# A nanobody against a Paenibacillus HU protein

The binder covers a helical surface of an HU family DNA-binding protein from Paenibacillus, where lysines and acidic residues lie beside small nonpolar patches.

Target: MNKEQLVEVVAKSSGFSKKNAEKAVAHVLDSILEALLQGEEVQLVGFGKFDVRYREARTGRSRKTGEDIELPAGKVPVFTAGLAMKKALNAPRYRTTQG

Starting nanobody: QVQLVESGGGLVQAGDSLRLSCAASGRTFRNYKMAWFRQAPGKEREFVAAINLVDDSTYYADSVRGRFTISKDNAKNTVNLRMNSLKSEDTAIYYCAALKLLFLSSLDDLEDYDYWGQGTQVTVSS

Folding the sequences together gives this model.
């Protein structure tokens, strides 16, 4: 599922126009990005947390060439799933067997 | 307190080239996309070209594709529109605009743009 498909799902389930659903999705994503750029976390209880972690500079090895390569230090955005999401993914699936 | 200022407009003859510039002034402001729109007398403002400042991808209205080139100059903090093979139909006020949303895919809806310049006149005589 790409962003365009997600926007279609949001429009259908919410009753929004495709244009308004696209704007809503864009604003959610851009608001999360803006918070991270300001050094803030985004904690959505049950869903998960967006934060920024620092990756140290290190030397790696190219799998294609076998040569050592430099991997620079930098900020890495990270999503950590919340408990409700993890439980939903592993919840038992109940089926009626009558039909 | 962001201001966009267009420059480079003027009177030219059909077939000529012209280069417009758009400078952002004021405090640090983060925008992800810059666009040019134009408005001919008696017509609605229409999309001309846009550039994504993060990945340098460019987009053009069909009426200008192949003749106009949008580019950025990071040293001067400007966005430029080079207009080649100008036609009388290109006569308009040209506006620079900035869009703060990185993840909005639509580029040709003027209502989505957050900041606008005052415009620069381009007149193409035959």
């Amino acid at each position: 599922m790409n962003k365009e498909q997600l926007v279609e799902v949001v429009a259908k389930s919410s009753g929004f126009s495709k244009k308004n659903a696209e704007k809503a999705v864009a604003h959610v994503l851009d608001s999360i990005l803006e918070a991270l750029l300001q050094g803030e976390e985004v904690q959505l209880v049950g869903f998960g947390k967006f934060d920024v972690r620092y990756r140290e500079a290190r030397t790696g090895r190219s799998r294609k060439t076998g040569e050592d390569i430099e991997l620079p230090a930098g900020k890495v955005p990270v999503f950590t799933a919340g408990l409700a999401m993890k439980k939903a993914l592993n919840a038992p699936r109940y089926r009626t067997t009558q039909g | 307190q962001v201001q966009l200022v267009e420059s480079g407009g003027g009177l030219v003859q059909a077939g000529d080239s012209l280069r417009l510039s758009c400078a952002a002034s004021g405090r640090t402001f983060r925008n992800y996309k810059m666009a040019w729109f134009r408005q001919a007398p008696g017509k609605e403002r229409e999309f001309v070209a846009a550039i994504n400042l993060v990945d340098d991808s460019t987009y053009y209205a069909d009426s200008v594709r192949g003749r106009f080139t949008i580019s950025k100059d990071n040293a001067k903090n400007t966005v430029n529109l080079r207009m080649n093979s100008l036609k009388s139909e290109d006569t308009a006020i040209y506006y620079c605009a900035a869009l703060k949303l990185l993840f909005l895919s639509s580029l040709d809806d003027l209502e989505d743009y957050d900041y606008w310049g005052q415009g620069t006149q381009v007149t193409v005589s035959s």

The binder's CDR3 makes most of the contacts, reaching from the target's K3, K19 and K23 across A26, L29 and L33. Every structure and effect described here is computed, and none is measured. Nanobody numbering is sequential along the chain. All swaps are in the binder, and each round is compared with the baseline, the best design so far.

## Round 1: S106T/D114A

With S106T/D114A, computed binding goes up. In CDR3, S106 only grazes the target's E22, whereas T106 hydrogen-bonds to it through backbone and side chain. This plausibly explains the gain, though D114A, which makes no lasting contact, may contribute. Both swaps enter the baseline.

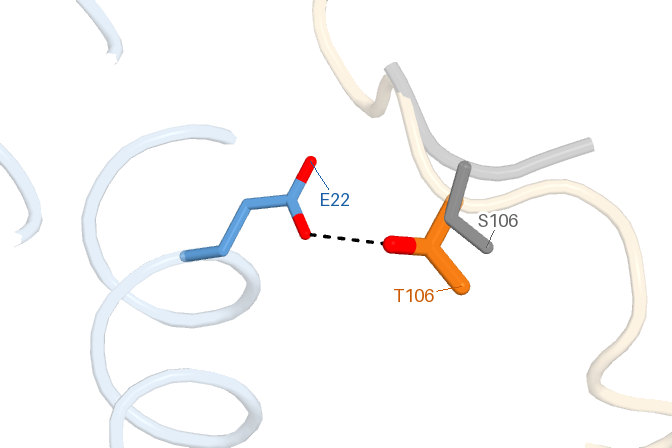
S106T beside the target's E22, with the old side chain gray, the new one orange and target residues blue. Dashes in these pictures mark polar contacts in a single prediction; a bond that most other predictions lack is treated as absent in the text.

## Round 2: L102T/D109Y

L102T/D109Y comes out far behind in the prediction, with no reliable pose. In the baseline, L102's backbone bonds to the target's D30, and D109 forms salt bridges with its K19 and K23. Tyrosine cannot supply that negative charge, but either swap could be responsible.

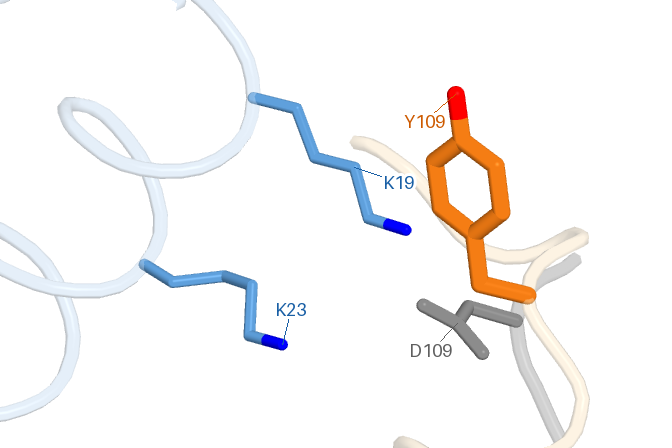
D109Y with the target's K19 and K23.

## Round 3: Y32K/K100G/F103M

Predicted affinity is much lower for Y32K/K100G/F103M, and the binder cannot be placed with confidence. Y32 in CDR1 and K100 in CDR3 only brush the target, while F103 rests against its L29, D30 and L33. Losing that broad ring is a likely cause, although glycine may also loosen the loop.

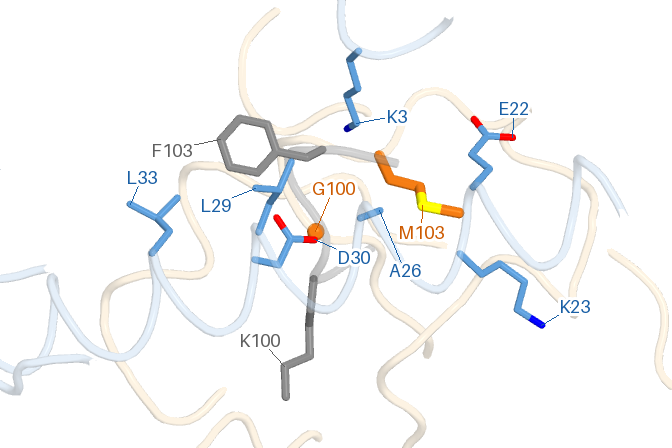
F103M and K100G near the target's K3, L29, D30 and L33.

## Round 4: T106Y/D109Q

The modelled interface deteriorates with T106Y/D109Q. Y106 lies against the target's K19 and E22 but loses threonine's hydrogen bonds, and neutral Q109 trades the salt bridges for a faint touch on K19. The added packing apparently does not repay the lost polar contacts.

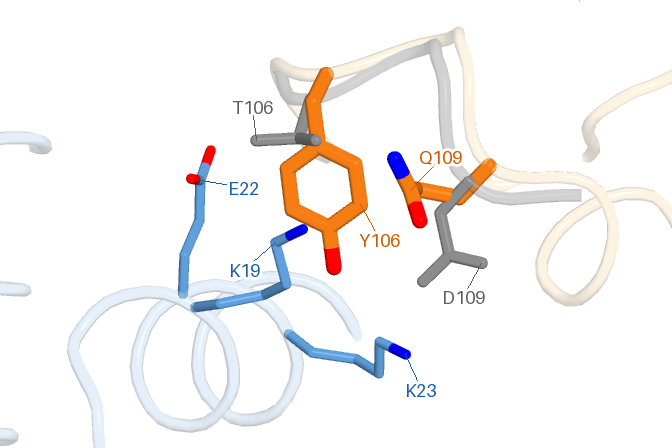
T106Y and D109Q with the target's K19, E22 and K23.

## Round 5: R30Y/L104I

R30Y/L104I sends computed binding sharply down. L104 spans the target's E22, K23 and A26, but isoleucine, which branches closer to the backbone, keeps only A26, suggesting that shape matters here. In CDR1, Y30 also loses arginine's light contact with the target's E34 and L37.

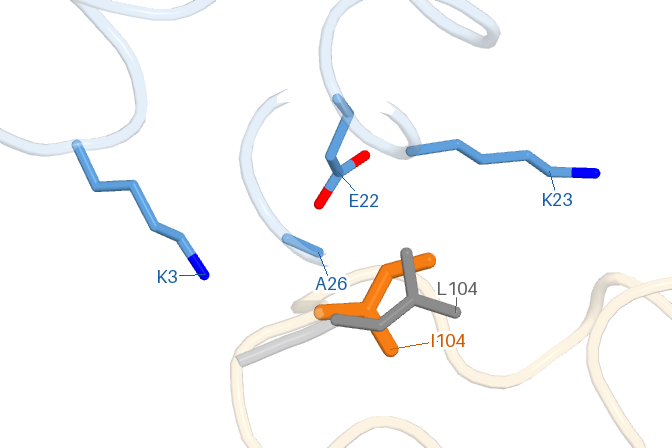
L104I with the target's E22, K23 and A26.

## Round 6: F29S/S57R/L110E

F29S/S57R/L110E leaves predicted affinity about the same. These positions, in CDR1, CDR2 and CDR3 respectively, make no sustained contact with the target before or after. The swaps are not kept.

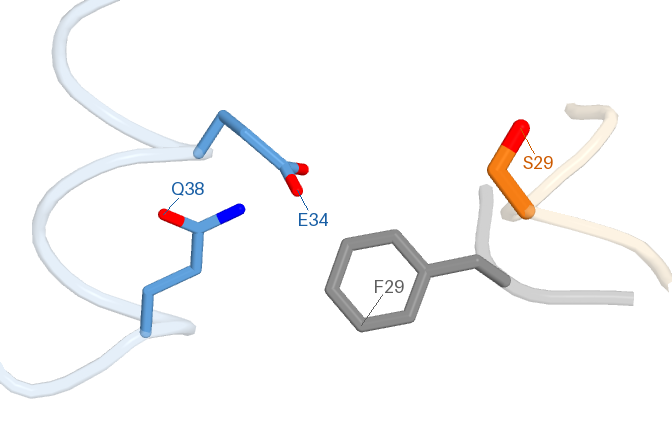
F29S with the target's E34 and Q38.

## Round 7: F29D/L104P/T106Y

For F29D/L104P/T106Y, computed binding falls a long way, and no dependable pose emerges. F29 is off the interface, but L104 and T106 both engage the target's E22 in the baseline. Proline shortens the side chain and constrains the backbone, so it may disturb this stretch, already altered by the bulky tyrosine.

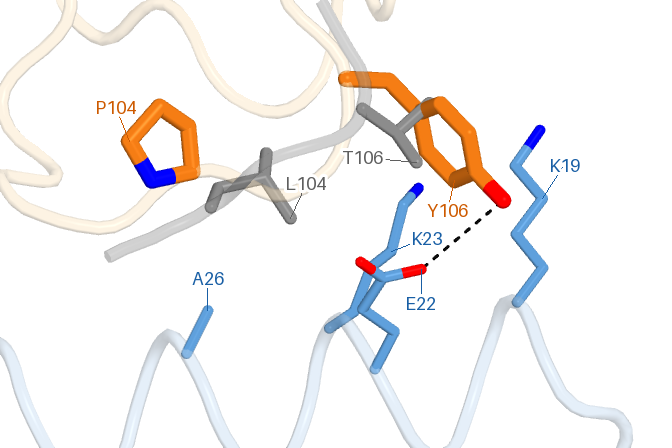
L104P and T106Y with the target's K19, E22, K23 and A26.

## Round 8: Y32W/T106V/D109Q

Y32W/T106V/D109Q comes out behind in the prediction. Valine resembles threonine without the hydroxyl, and V106 loses the hydrogen bonds to the target's E22. Q109 manages a hydrogen bond to K19 in place of its salt bridges, while W32 drops tyrosine's glancing contacts. A new salt bridge from the binder's E111 to K19 seems insufficient to compensate.

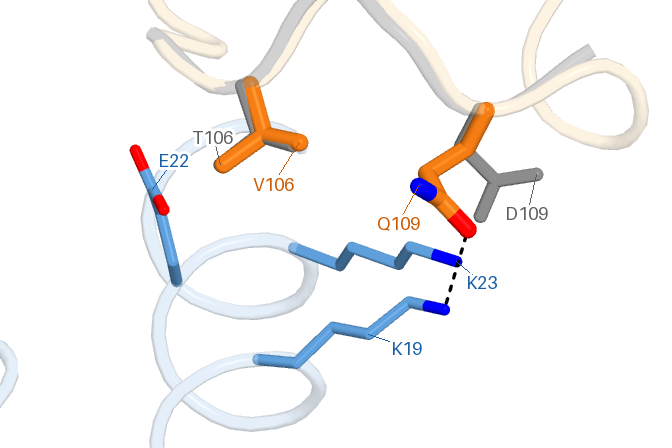
D109Q and T106V with the target's K19, E22 and K23.

## Round 9: Y32L/F103A/L104M

The modelled interface deteriorates severely with Y32L/F103A/L104M, leaving no trustworthy pose. F103 and L104 together cover the target from E22 to L33, with Y32 at the margin. Alanine removes the ring and methionine reshapes its neighbour, which probably undermines the nonpolar core.

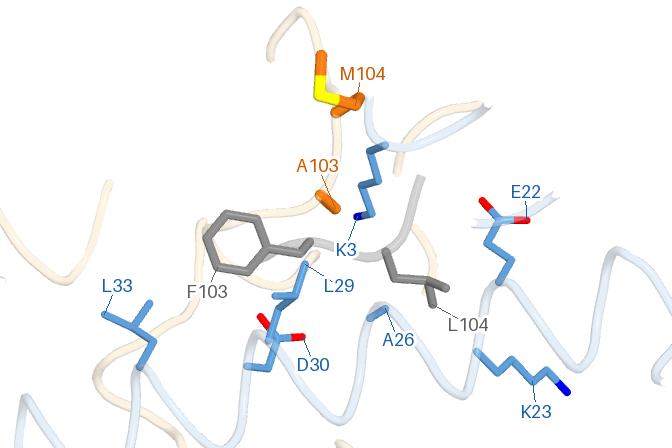
F103A and L104M with target residues including A26, L29 and L33.

## Round 10: Y32H/L101H

Predicted affinity is lower with Y32H/L101H. H101 still sits against the target's H27 and D30, and H32 still skims L33 and L37. The binder's L102 gains packing on the target's L33, but L104's packing and T106's backbone bond to E22 disappear. The swaps may therefore shift how the loop sits.

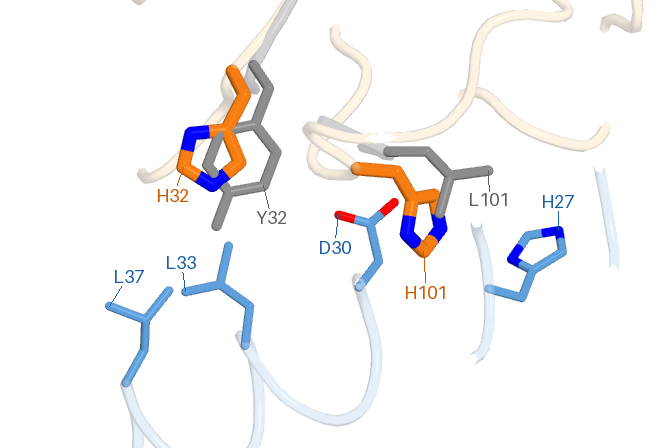
L101H and Y32H with the target's H27, D30, L33 and L37.

## Round 11: R30G/D109F/D112Q

R30G/D109F/D112Q falls far behind in the prediction. Both CDR3 aspartates lose their salt bridges: F109 merely leans on the target's K19, and Q112 scarcely reaches K23 and H27. L104 also slips off K23, and G30 makes no lasting contact. The target's lysines appear to favor acidic partners.

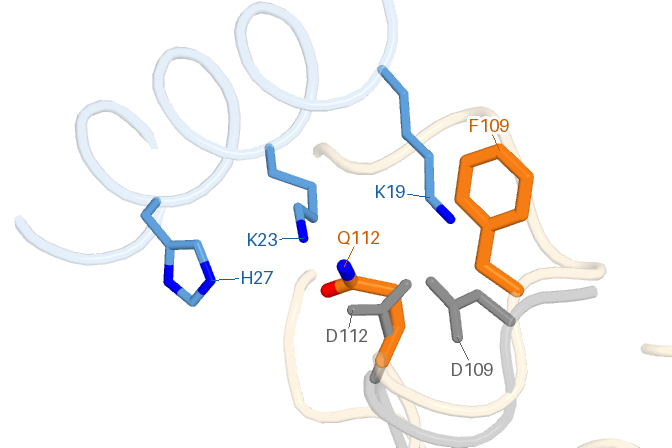
D109F and D112Q with the target's K19, K23 and H27.

## Round 12: F29S/K33H/S57R

Computed binding goes up with F29S/K33H/S57R. None of these residues holds a contact with the target before or after, so contacts do not explain it. Round 6 shares F29S/S57R, which hints that K33H in CDR1 helps or that L110E masked a benefit there. All three swaps join the baseline.

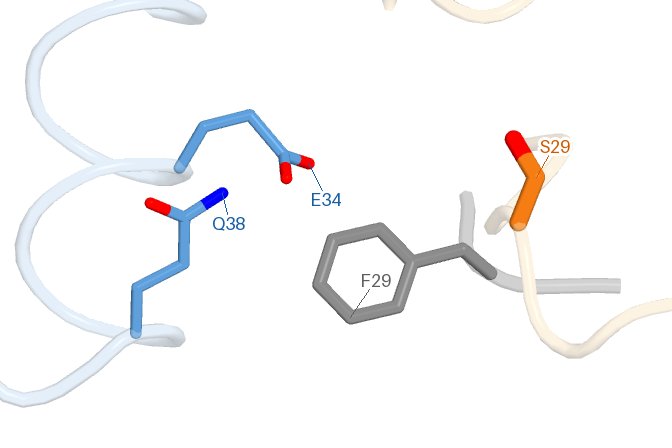
F29S shown with the target's E34 and Q38.

## Round 13: L101T/S105F/D109K

With L101T/S105F/D109K, predicted affinity is far lower and the pose is uncertain. Threonine shrinks the side chain facing the target's H27 and D30, phenylalanine removes the hydroxyl that bonds to K3, and lysine puts positive charge where aspartate paired with K19 and K23. Any of these could contribute.

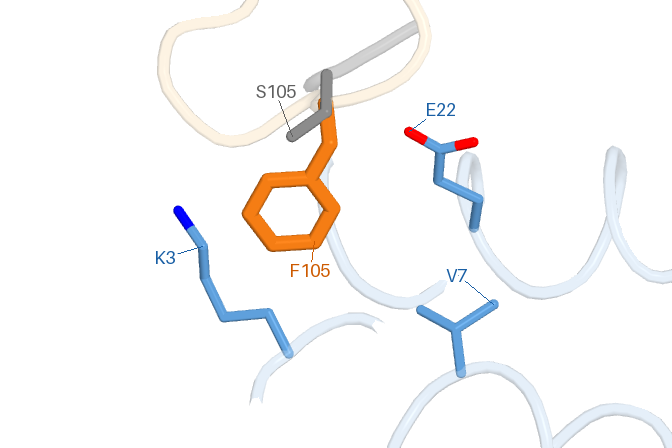
S105F with the target's K3, V7 and E22.

## Round 14: Y32F/L101R/L102I

Y32F/L101R/L102I makes the modelled interface deteriorate markedly. R101 packs against the target's D30 without a salt bridge and loses H27. I102 keeps the backbone bond to D30, while F32 retains only a slight touch on L37. As in round 10, L104's packing and T106's backbone bond to E22 vanish; both rounds alter positions 32 and 101, so either may influence the loop's seating.

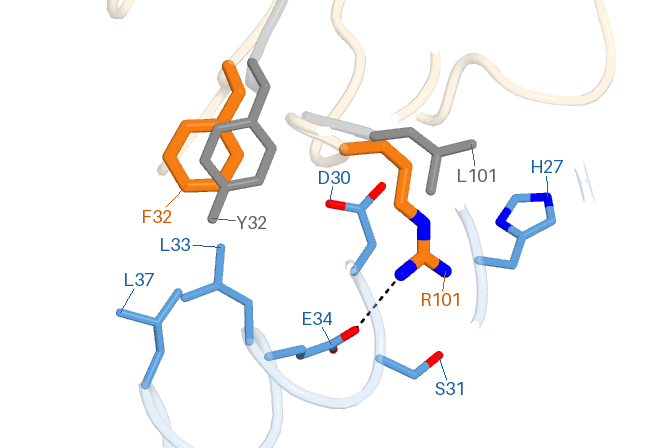
L101R and Y32F with target residues including H27, D30 and L37.

## Round 15: N31I/S105D/T106S

The modelled interface improves with N31I/S105D/T106S. D105 turns serine's hydrogen bond to the target's K3 into a salt bridge and keeps the backbone bond to E22, despite the nearby like charge. S106 preserves threonine's hydrogen bonds. Position 31 in CDR1 stays clear of the target, but neighbouring R30 gains packing and a salt bridge with E34. The added charge pairs may explain the gain, and all three swaps are carried forward.

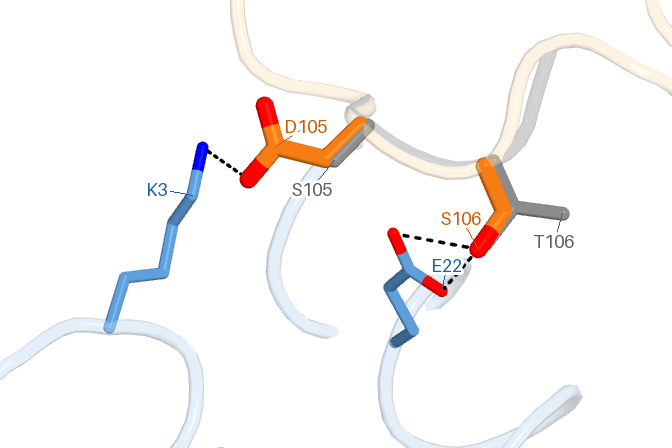
S105D and T106S with the target's K3 and E22.

## Round 16: F103L/S106P

Computed binding drops steeply with F103L/S106P. L103 keeps the backbone bonds to the target's K3 and D30 and picks up A26, but no longer reaches L33. Proline has neither a hydroxyl nor a backbone NH, and P106 loses its hold on E22, as does D105's backbone. Both swaps plausibly contribute.

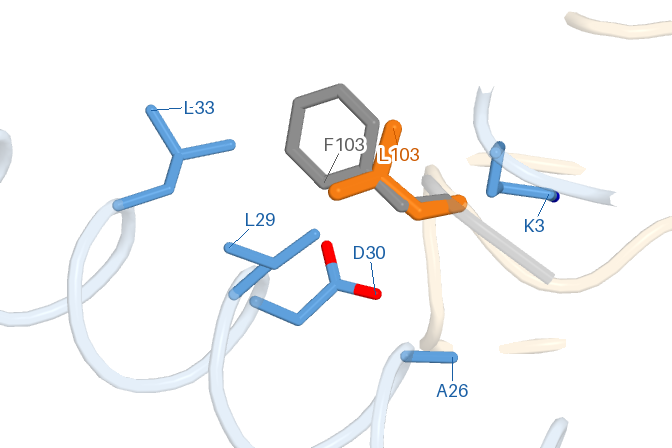
F103L with the target's K3, A26, L29, D30 and L33.

## What this target favors

The best design comes from round 15 and carries F29S/N31I/K33H/S57R/S105D/D114A, with position 106 back at serine. It comes out far ahead of the start in the prediction, with moderate confidence in its interface.

Final nanobody: QVQLVESGGGLVQAGDSLRLSCAASGRTSRIYHMAWFRQAPGKEREFVAAINLVDDRTYYADSVRGRFTISKDNAKNTVNLRMNSLKSEDTAIYYCAALKLLFLDSLDDLEDYAYWGQGTQVTVSS

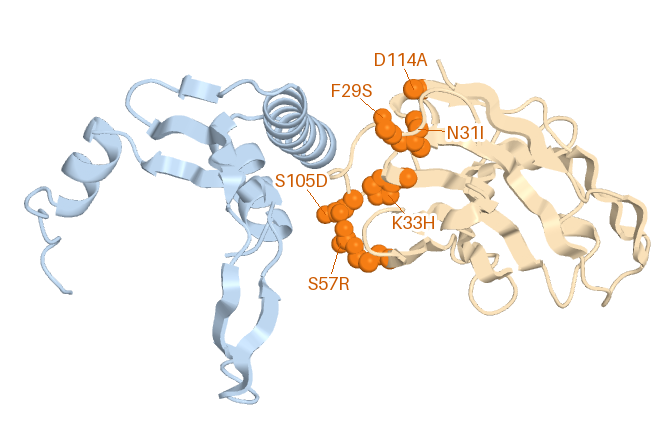
The final complex, with the target pale blue, the binder pale orange and side chains that differ from the start as orange spheres.

The predictions favor a nonpolar CDR3 core: L101 against the target's H27 and D30, F103 reaching L29 and L33, and L104 spanning E22, K23 and A26. Backbone bonds from the binder's L102 and F103 anchor it to D30 and K3.

Around that core, they favor complementary charges: the binder's D105 for the target's K3, D109 for K19 and K23, D112 for K23, and R30 for E34. Position 106 does best with serine or threonine, which can hydrogen-bond to E22.

Because swaps are always tested together, individual preferences remain inferences. Still, the predictions argue against removing the charge at 109 or 112, placing proline or bulky residues at 106, and replacing L101, F103 or L104, even with similar side chains.